Mutating a minibinder against competence protein ComG

The binder covers a patch of neighbouring β-strands on competence protein ComG from Pontibacillus, where hydrophobic side chains lie among polar and charged ones. It is a 76-residue minibinder that meets this surface mainly with its second and third helices.

Target sequence: MFLFFNASLLQLQTGQKLTTNEKEQLHLETLFQMGNATLQQEANALQENDEKTYRFPYGTVTVEYVILASNDIQAQFTMVTSEGSKKIVNRKIYVDP

Starting binder: MSKEEILKYILVLEIIAYELKEKAENINPAVRKLLRLILEAVKSIKEDDSEEEIKEIYEELQDILEEIMEALAAEQ

Structure prediction before any mutation:
Amino acid sequence: MFLFFNASLLQLQTGQKLTTNEKEQLHLETLFQMGNATLQQEANALQENDEKTYRFPYGTVTVEYVILASNDIQAQFTMVTSEGSKKIVNRKIYVDP
Amino acid sequence: MSKEEILKYILVLEIIAYELKEKAENINPAVRKLLRLILEAVKSIKEDDSEEEIKEIYEELQDILEEIMEALAAEQ
């Protein structure tokens, strides 16, 4: 019994190997968070409805945005990983006066 | 709602967005772009997306539609 428990503990210590799908989902989420944070830093300076592309270590984020009458921003983030996984996320970004 | 029911409503939104984008005269450029964002989000839906992923997309589309409706109402 102890030998089987030790083998299980060793497997846990070496870490569980993420599936390819789980790795790609993590990369897509990370790309989104980085792209969202970058756009929020620029939000007060945006003056025209436009498109931006941000390049990160795991892939790219293309952001197409619309400046609303409230001066908030409706943004569509398109994340593409280096492996080719793609996801689109739409978010409203609230801009402080 | 089930995944199938949500996809039915998304299809209706796609049809409406396409018709407005293609046929509305003098449409506000911001509204035209918001309509295009709806169409791009619908095209991103994959067959193997989960019910929760489809529901999130639907909620995002409803938010965009609300912004469109507010912009159109302001033009009246």
């Amino acid at each position: 019994m102890f030998l089987f428990f030790n083998a299980s503990l060793l497997q846990l210590q070496t870490g569980q190997k993420l599936t390819t799908n789980e790795k790609e989902q993590l990369h897509l989420e990370t790309l989104f968070q980085m792209g969202n944070a970058t756009l929020q830093q620029e939000a007060n300076a945006l003056q025209e409805n436009d498109e931006k592309t941000y390049r990160f270590p795991y892939g790219t984020v293309t952001v197409e945005y619309v400046i609303l009458a409230s001066n908030d921003i409706q943004a569509q983030f398109t994340m593409v990983t280096s492996e080719g996984s793609k996801k689109i996320v739409n978010r409203k970004i609230y801009v402080d006066p | 709602m089930s995944k199938e029911e949500i996809l039915k409503y998304i299809l209706v939104l796609e049809i409406i967005a396409y018709e407005l984008k293609e046929k509305a005269e003098n449409i506000n450029p911001a509204v035209r772009k918001l309509l295009r964002l709806i169409l791009e989000a619908v095209k991103s839906i994959k067959e193997d997306d989960s019910e929760e992923e489809i529901k999130e997309i639907y909620e995002e589309l409803q938010d965009i539609l609300e912004e469109i409706m507010e912009a159109l109402a302001a033009e009246q």

Nothing here is measured: the structures are predicted, and each change in binding reflects how a model rates the variant's interface. Every variant is made from and compared with the best design so far, called the incumbent. All mutations are in the binder.

Variant 1. K33R and A41Q both lie in helix 2. Binder Lys33 hydrogen-bonds to the backbone of target Asp50 and Tyr65, lies against Val66 and Glu64, and forms a salt bridge with the latter. Binder Ala41 only grazes target Gln76 and Asn90. The variant ranks far worse, with no reliable placement on the target. Arginine keeps the charge, but its broad tip may not fit the lysine's site; the larger glutamine could also contribute.

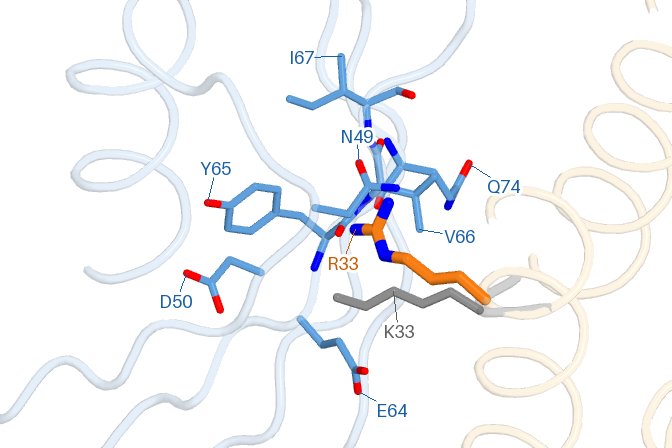
K33R laid onto the earlier pose near target Asp50, Glu64 and Tyr65, with the old side chain gray, the new one orange and target residues blue. In every panel, a dashed line is a polar contact in that particular model; the text goes by what most predictions agree on, which may be fewer bonds.

Variant 2. K33R now comes with L34Y, which replaces a leucine resting on target Val66 and Gln74. Computed binding goes down sharply, and the binder's position is uncertain. Tyrosine may be too bulky here, but its effect cannot be separated from the arginine's.

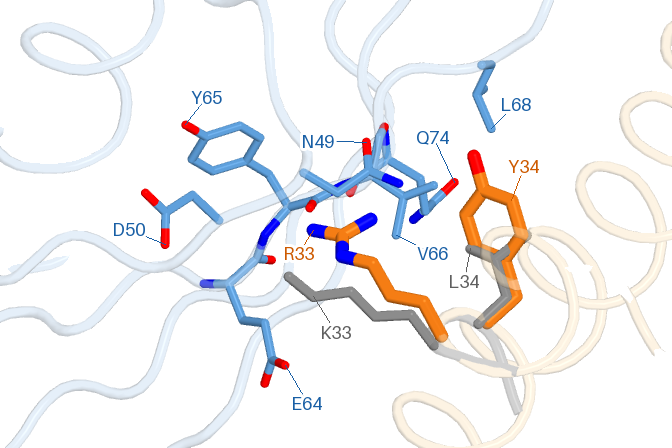
K33R and L34Y laid onto the earlier pose near target Glu64, Val66 and Gln74.

Variant 3. K33R is paired with E40D, shortening a helix 2 glutamate that hardly reaches target Gln76 and Ile88. This ranks far worse and yields no trustworthy pose. Having failed with different partners, the arginine is the likely common cause, although it is never tested alone.

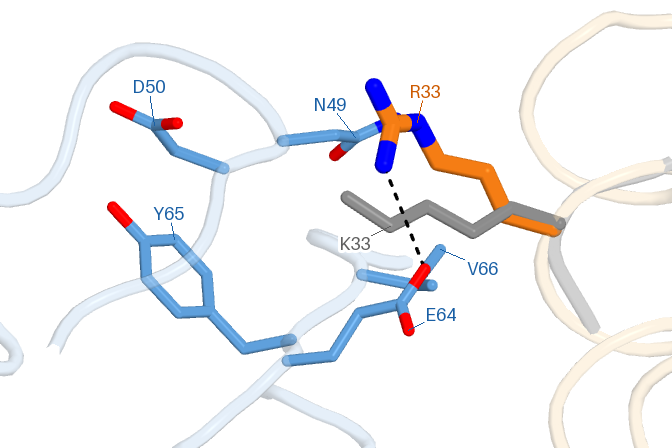
K33R beside target Asp50, Glu64, Tyr65 and Val66.

Variant 4. R36K changes a helix 2 arginine paired with target Glu64. E67N changes a helix 3 glutamate that touches target Leu68 and pairs with Lys92. Computed binding is essentially unchanged, so the incumbent stays. Binder Lys36 preserves the salt bridge, while Asn67 keeps the Leu68 contact and trades the Lys92 pairing for a hydrogen bond to target Gln74. The exchange may roughly balance.

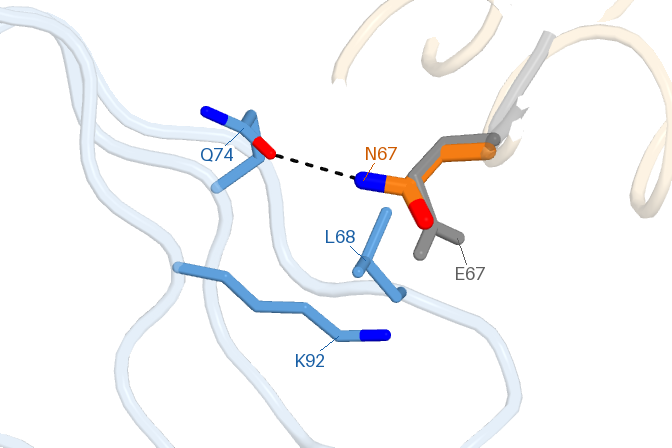
E67N among target Leu68, Gln74 and Lys92.

Variant 5. L37I, E40N and E60A span both helices. Binder Leu37 lies against target Glu64 and Gln76, with a backbone hydrogen bond involving the latter, while Glu40 is marginal. Binder Glu60, in helix 3, rests on target Asn90, hydrogen-bonds to its side chain and backbone, and pairs with Arg91. The result ranks far worse, without a dependable pose. Alanine cannot supply those polar contacts, a plausible cause, though isoleucine's different branching may also matter.

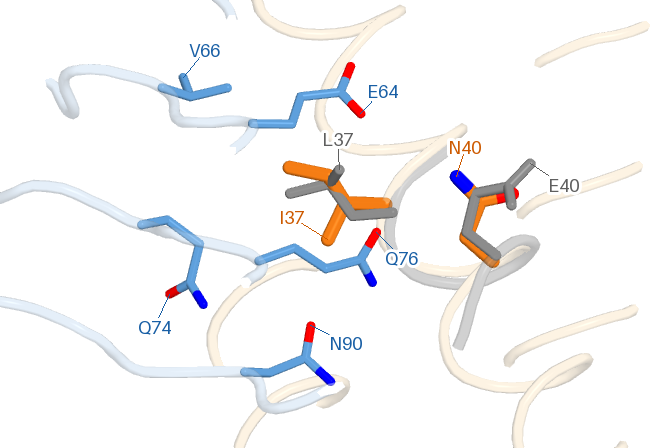
L37I and E40N near target Glu64, Val66 and Gln76.

Variant 6. K33N, R36Y and E67T replace the binder lysine and arginine paired with target Glu64, and the glutamate paired with target Lys92. Predicted binding goes down steeply, and no clear complex emerges. None of the replacements is charged, so the loss of those salt bridges is a reasonable suspect.

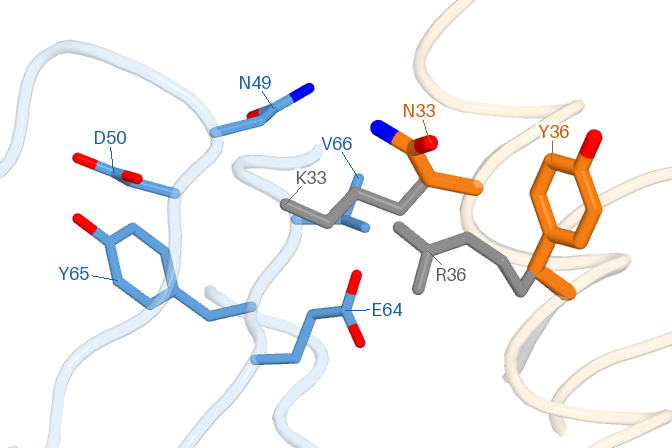
K33N and R36Y laid onto the earlier pose near target Asp50, Glu64 and Tyr65.

Variant 7. A30V and A41I enlarge helix 2 alanines, the first skimming target Asn49 and Val66, the second Gln76 and Asn90. E60F replaces the glutamate bonded to target Asn90 and Arg91. The model ranks this far worse and cannot settle on a pose. Phenylalanine cannot reproduce the glutamate's hydrogen bonds, and the added bulk at any of these sites could crowd the interface.

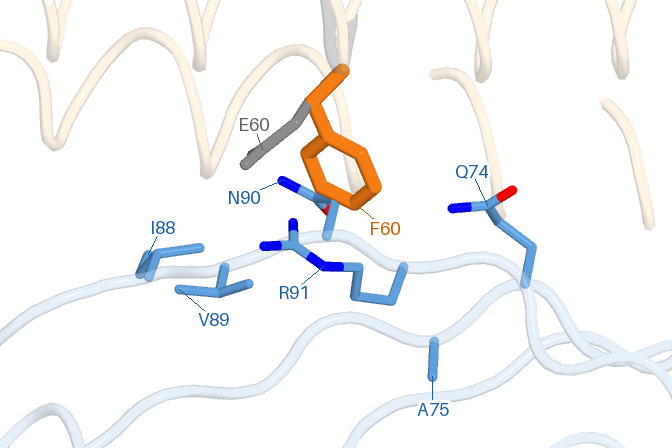
E60F laid onto the earlier pose near target Val89, Asn90 and Arg91.

Variant 8. A30E puts an acid in place of the alanine near target Asn49 and Val66, and I64V trims a helix 3 isoleucine lying on target Gln74 and Asn90. Computed binding goes down a long way, leaving the pose in doubt. Valine may leave a gap, or the new charge may be repelled by target Glu48 and Asp50.

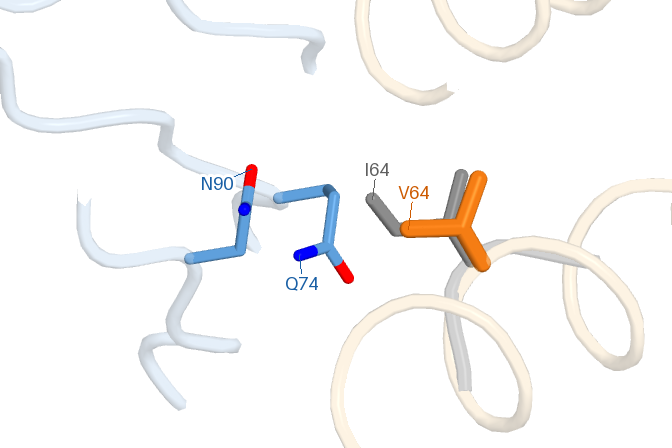
I64V laid onto the earlier pose beside target Gln74 and Asn90.

Variant 9. L34F, S44A and E67Q alter the binder leucine on target Val66 and Gln74, a helix 2 serine touching target Ile88, and the glutamate paired with target Lys92. The combination ranks far worse, with no credible placement. Like tyrosine, phenylalanine may overfill position 34, but the other mutations cloud that reading.

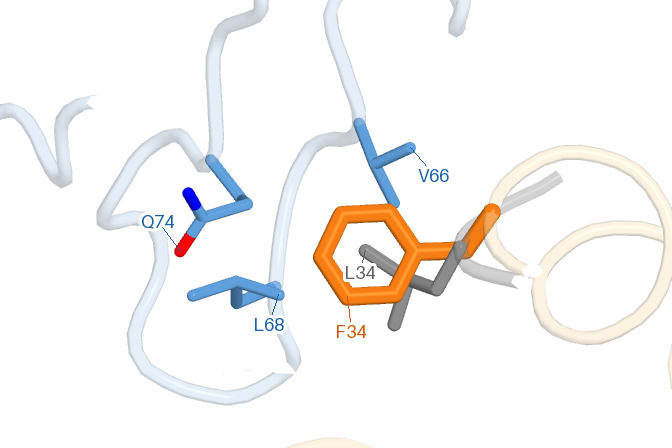
L34F laid onto the earlier pose near target Val66, Leu68 and Gln74.

Variant 10. L34I reshapes the leucine on target Val66 and Gln74, and E67Q again neutralizes the partner of target Lys92. Predicted binding goes down heavily, and the pose is unresolved. Because variant 4 tolerates a neutral residue at binder position 67, charge loss alone seems an insufficient explanation. Position 34 may need leucine's particular shape.

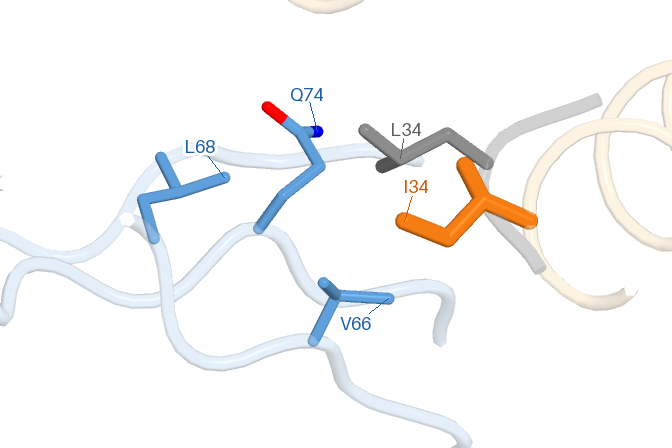
L34I laid onto the earlier pose near target Val66, Leu68 and Gln74.

Variant 11. K33Y replaces the lysine that reaches target Glu64 and the backbone of Asp50 and Tyr65. E60Q turns the glutamate at target Asn90 and Arg91 into an amide. The pair ranks far worse and gives no convincing complex. Glutamine can still hydrogen-bond, so suspicion falls more on the tyrosine, as every variant that replaces binder Lys33 has fared badly.

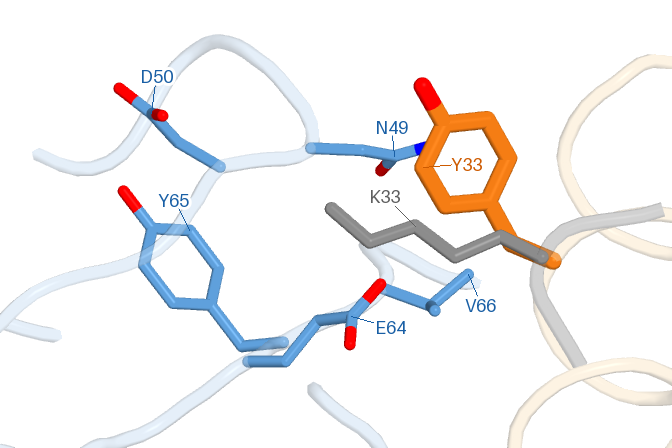
K33Y beside target Asp50, Glu64, Tyr65 and Val66.

Variant 12. K46A shortens a loop lysine that brushes target Lys86. I64K replaces the isoleucine on target Gln74 and Asn90, and E67V the glutamate at Leu68 and Lys92. Computed binding goes down drastically, with no firm pose. Helix 3 gains a positive charge and loses a negative one near target Arg91 and Lys92, probably an unfavorable exchange.

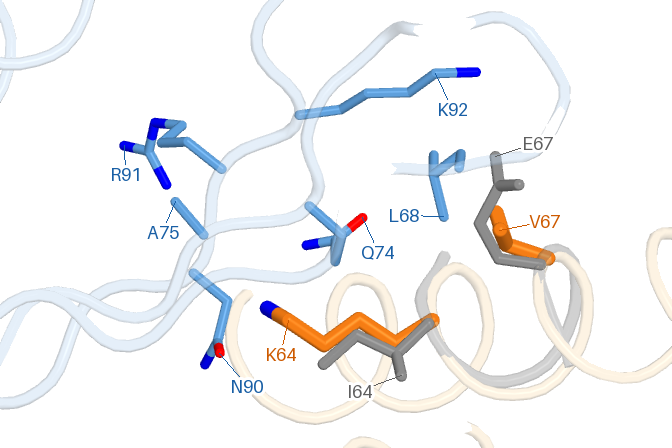
I64K and E67V laid onto the earlier pose near target Gln74, Asn90, Arg91 and Lys92.

Variant 13. E40K reverses the charge of the glutamate just within reach of target Gln76 and Ile88, and A41S adds a hydroxyl to the alanine grazing Gln76 and Asn90. The variant ranks far better and becomes the incumbent, carrying both mutations forward. Binder Lys40 forms a salt bridge with target Glu64, while Lys33 gives up its own. Binder Ser41 hydrogen-bonds to target Asn90, and Lys46 to the backbone of target Lys86. The gain may come from turning marginal positions into polar partners, though neither mutation is isolated.

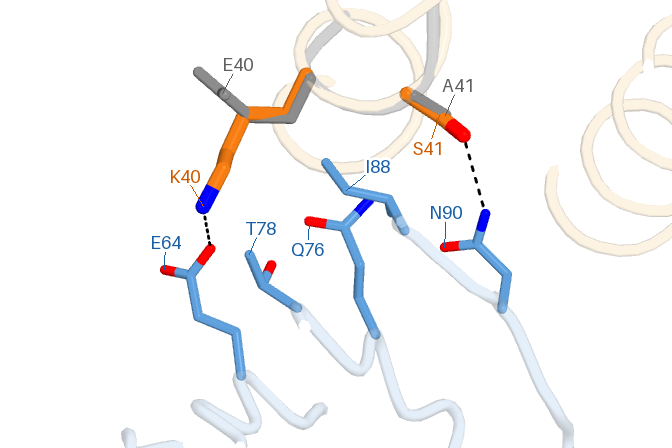
E40K and A41S near target Glu64, Gln76 and Asn90.

Variant 14. L37F enlarges the leucine on target Glu64 and Gln76, and E60Q returns at the glutamate bonded to target Asn90 and Arg91. Computed binding goes up, and both mutations join the incumbent. Binder Phe37 keeps the leucine's contacts and spreads onto target Tyr65, Val66, Gln74 and Ala75, suggesting that a flat ring covers these strands better. Binder Gln60 loses the Arg91 salt bridge but retains the bonds to Asn90, which supports blaming the tyrosine in variant 11. Binder Lys46 loses its backbone bond.

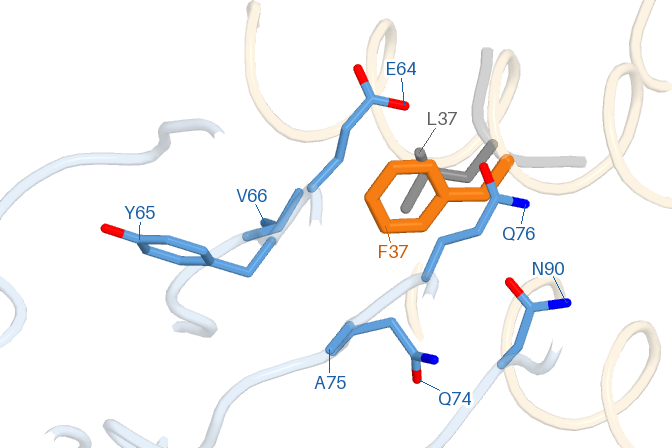
L37F against target Glu64, Tyr65, Val66, Gln74, Ala75 and Gln76.

Variant 15. F37W enlarges the ring lying across the target's strands, and K40L replaces the lysine paired with target Glu64. This ranks far worse, and the incumbent stands. Binder Trp37 covers the same residues and adds a hydrogen bond to Glu64, but Leu40 scarcely meets target Gln76 and Ile88. The lost salt bridge is the most visible explanation, although tryptophan's bulk may also carry a cost.

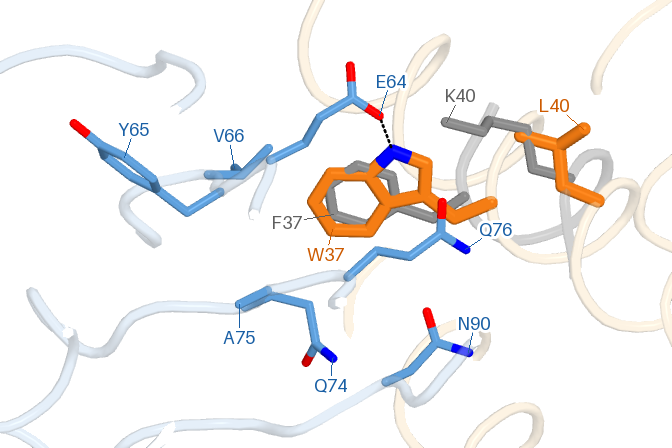
F37W and K40L near target Glu64, Val66 and Gln76.

Variant 16. A30K lengthens the alanine skimming target Asn49 and Val66, E47P changes a loop residue with no lasting target contact, and E67D shortens the glutamate at target Leu68 and Lys92. The variant ranks better, and all three are kept. Binder Lys30 pairs with target Glu48, lies on Val66 and hydrogen-bonds to the backbone of Ile67. Binder Asp67 keeps the glutamate's contacts and adds a hydrogen bond to target Gln74. Binder Asp63 now also engages Gln74 and Lys92, and Lys33 regains a bond to the backbone of target Tyr65. Better charge matching at both sites probably helps; Pro47 stays clear of the target, so contacts reveal no role for it.

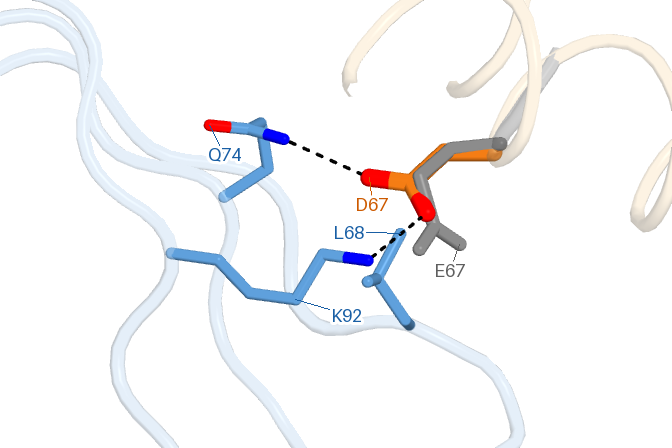
E67D among target Leu68, Gln74 and Lys92.

Variant 16 is the best design overall. It carries A30K, L37F, E40K, A41S, E47P, E60Q and E67D, has a confidently predicted interface, and ranks far better than the start.

Final binder: MSKEEILKYILVLEIIAYELKEKAENINPKVRKLLRFILKSVKSIKPDDSEEEIKEIYEQLQDILEDIMEALAAEQ

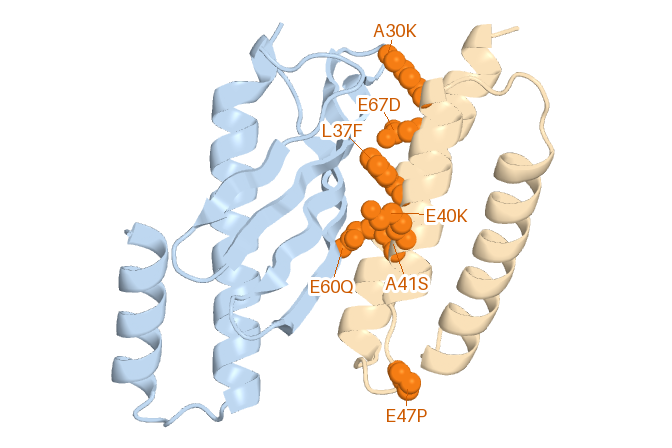
The whole final complex, with the target pale blue, the binder pale orange and side chains that differ from the start as orange spheres.

The predictions favor a binder that covers the middle of these strands with hydrophobic side chains and matches the charges on either side. In the middle, binder Phe37 spans the strands carrying target Val66 and Gln76, Leu34 rests on Val66 and Gln74, and Ile64 on Gln74 and Asn90. Helix 2 should be positive where it faces the target's acids, with lysine at 30 for Glu48, and lysine at 40 and arginine or lysine at 36 for Glu64. Binder Lys33 is worth keeping, apparently for its fit against target Val66 and the Tyr65 backbone.

On helix 3, the predictions favor aspartates at 63 and 67 for target Gln74 and Lys92. Target Asn90 is best served by hydrogen-bonding partners, serine at binder position 41 and glutamine at 60, where a charge appears unnecessary.

They argue against replacing binder Lys33, Leu34 or Ile64, putting an acid at 30, or using nonpolar side chains at 40 or 60. Since every mutation was tested alongside others, these preferences remain inferences from computed complexes.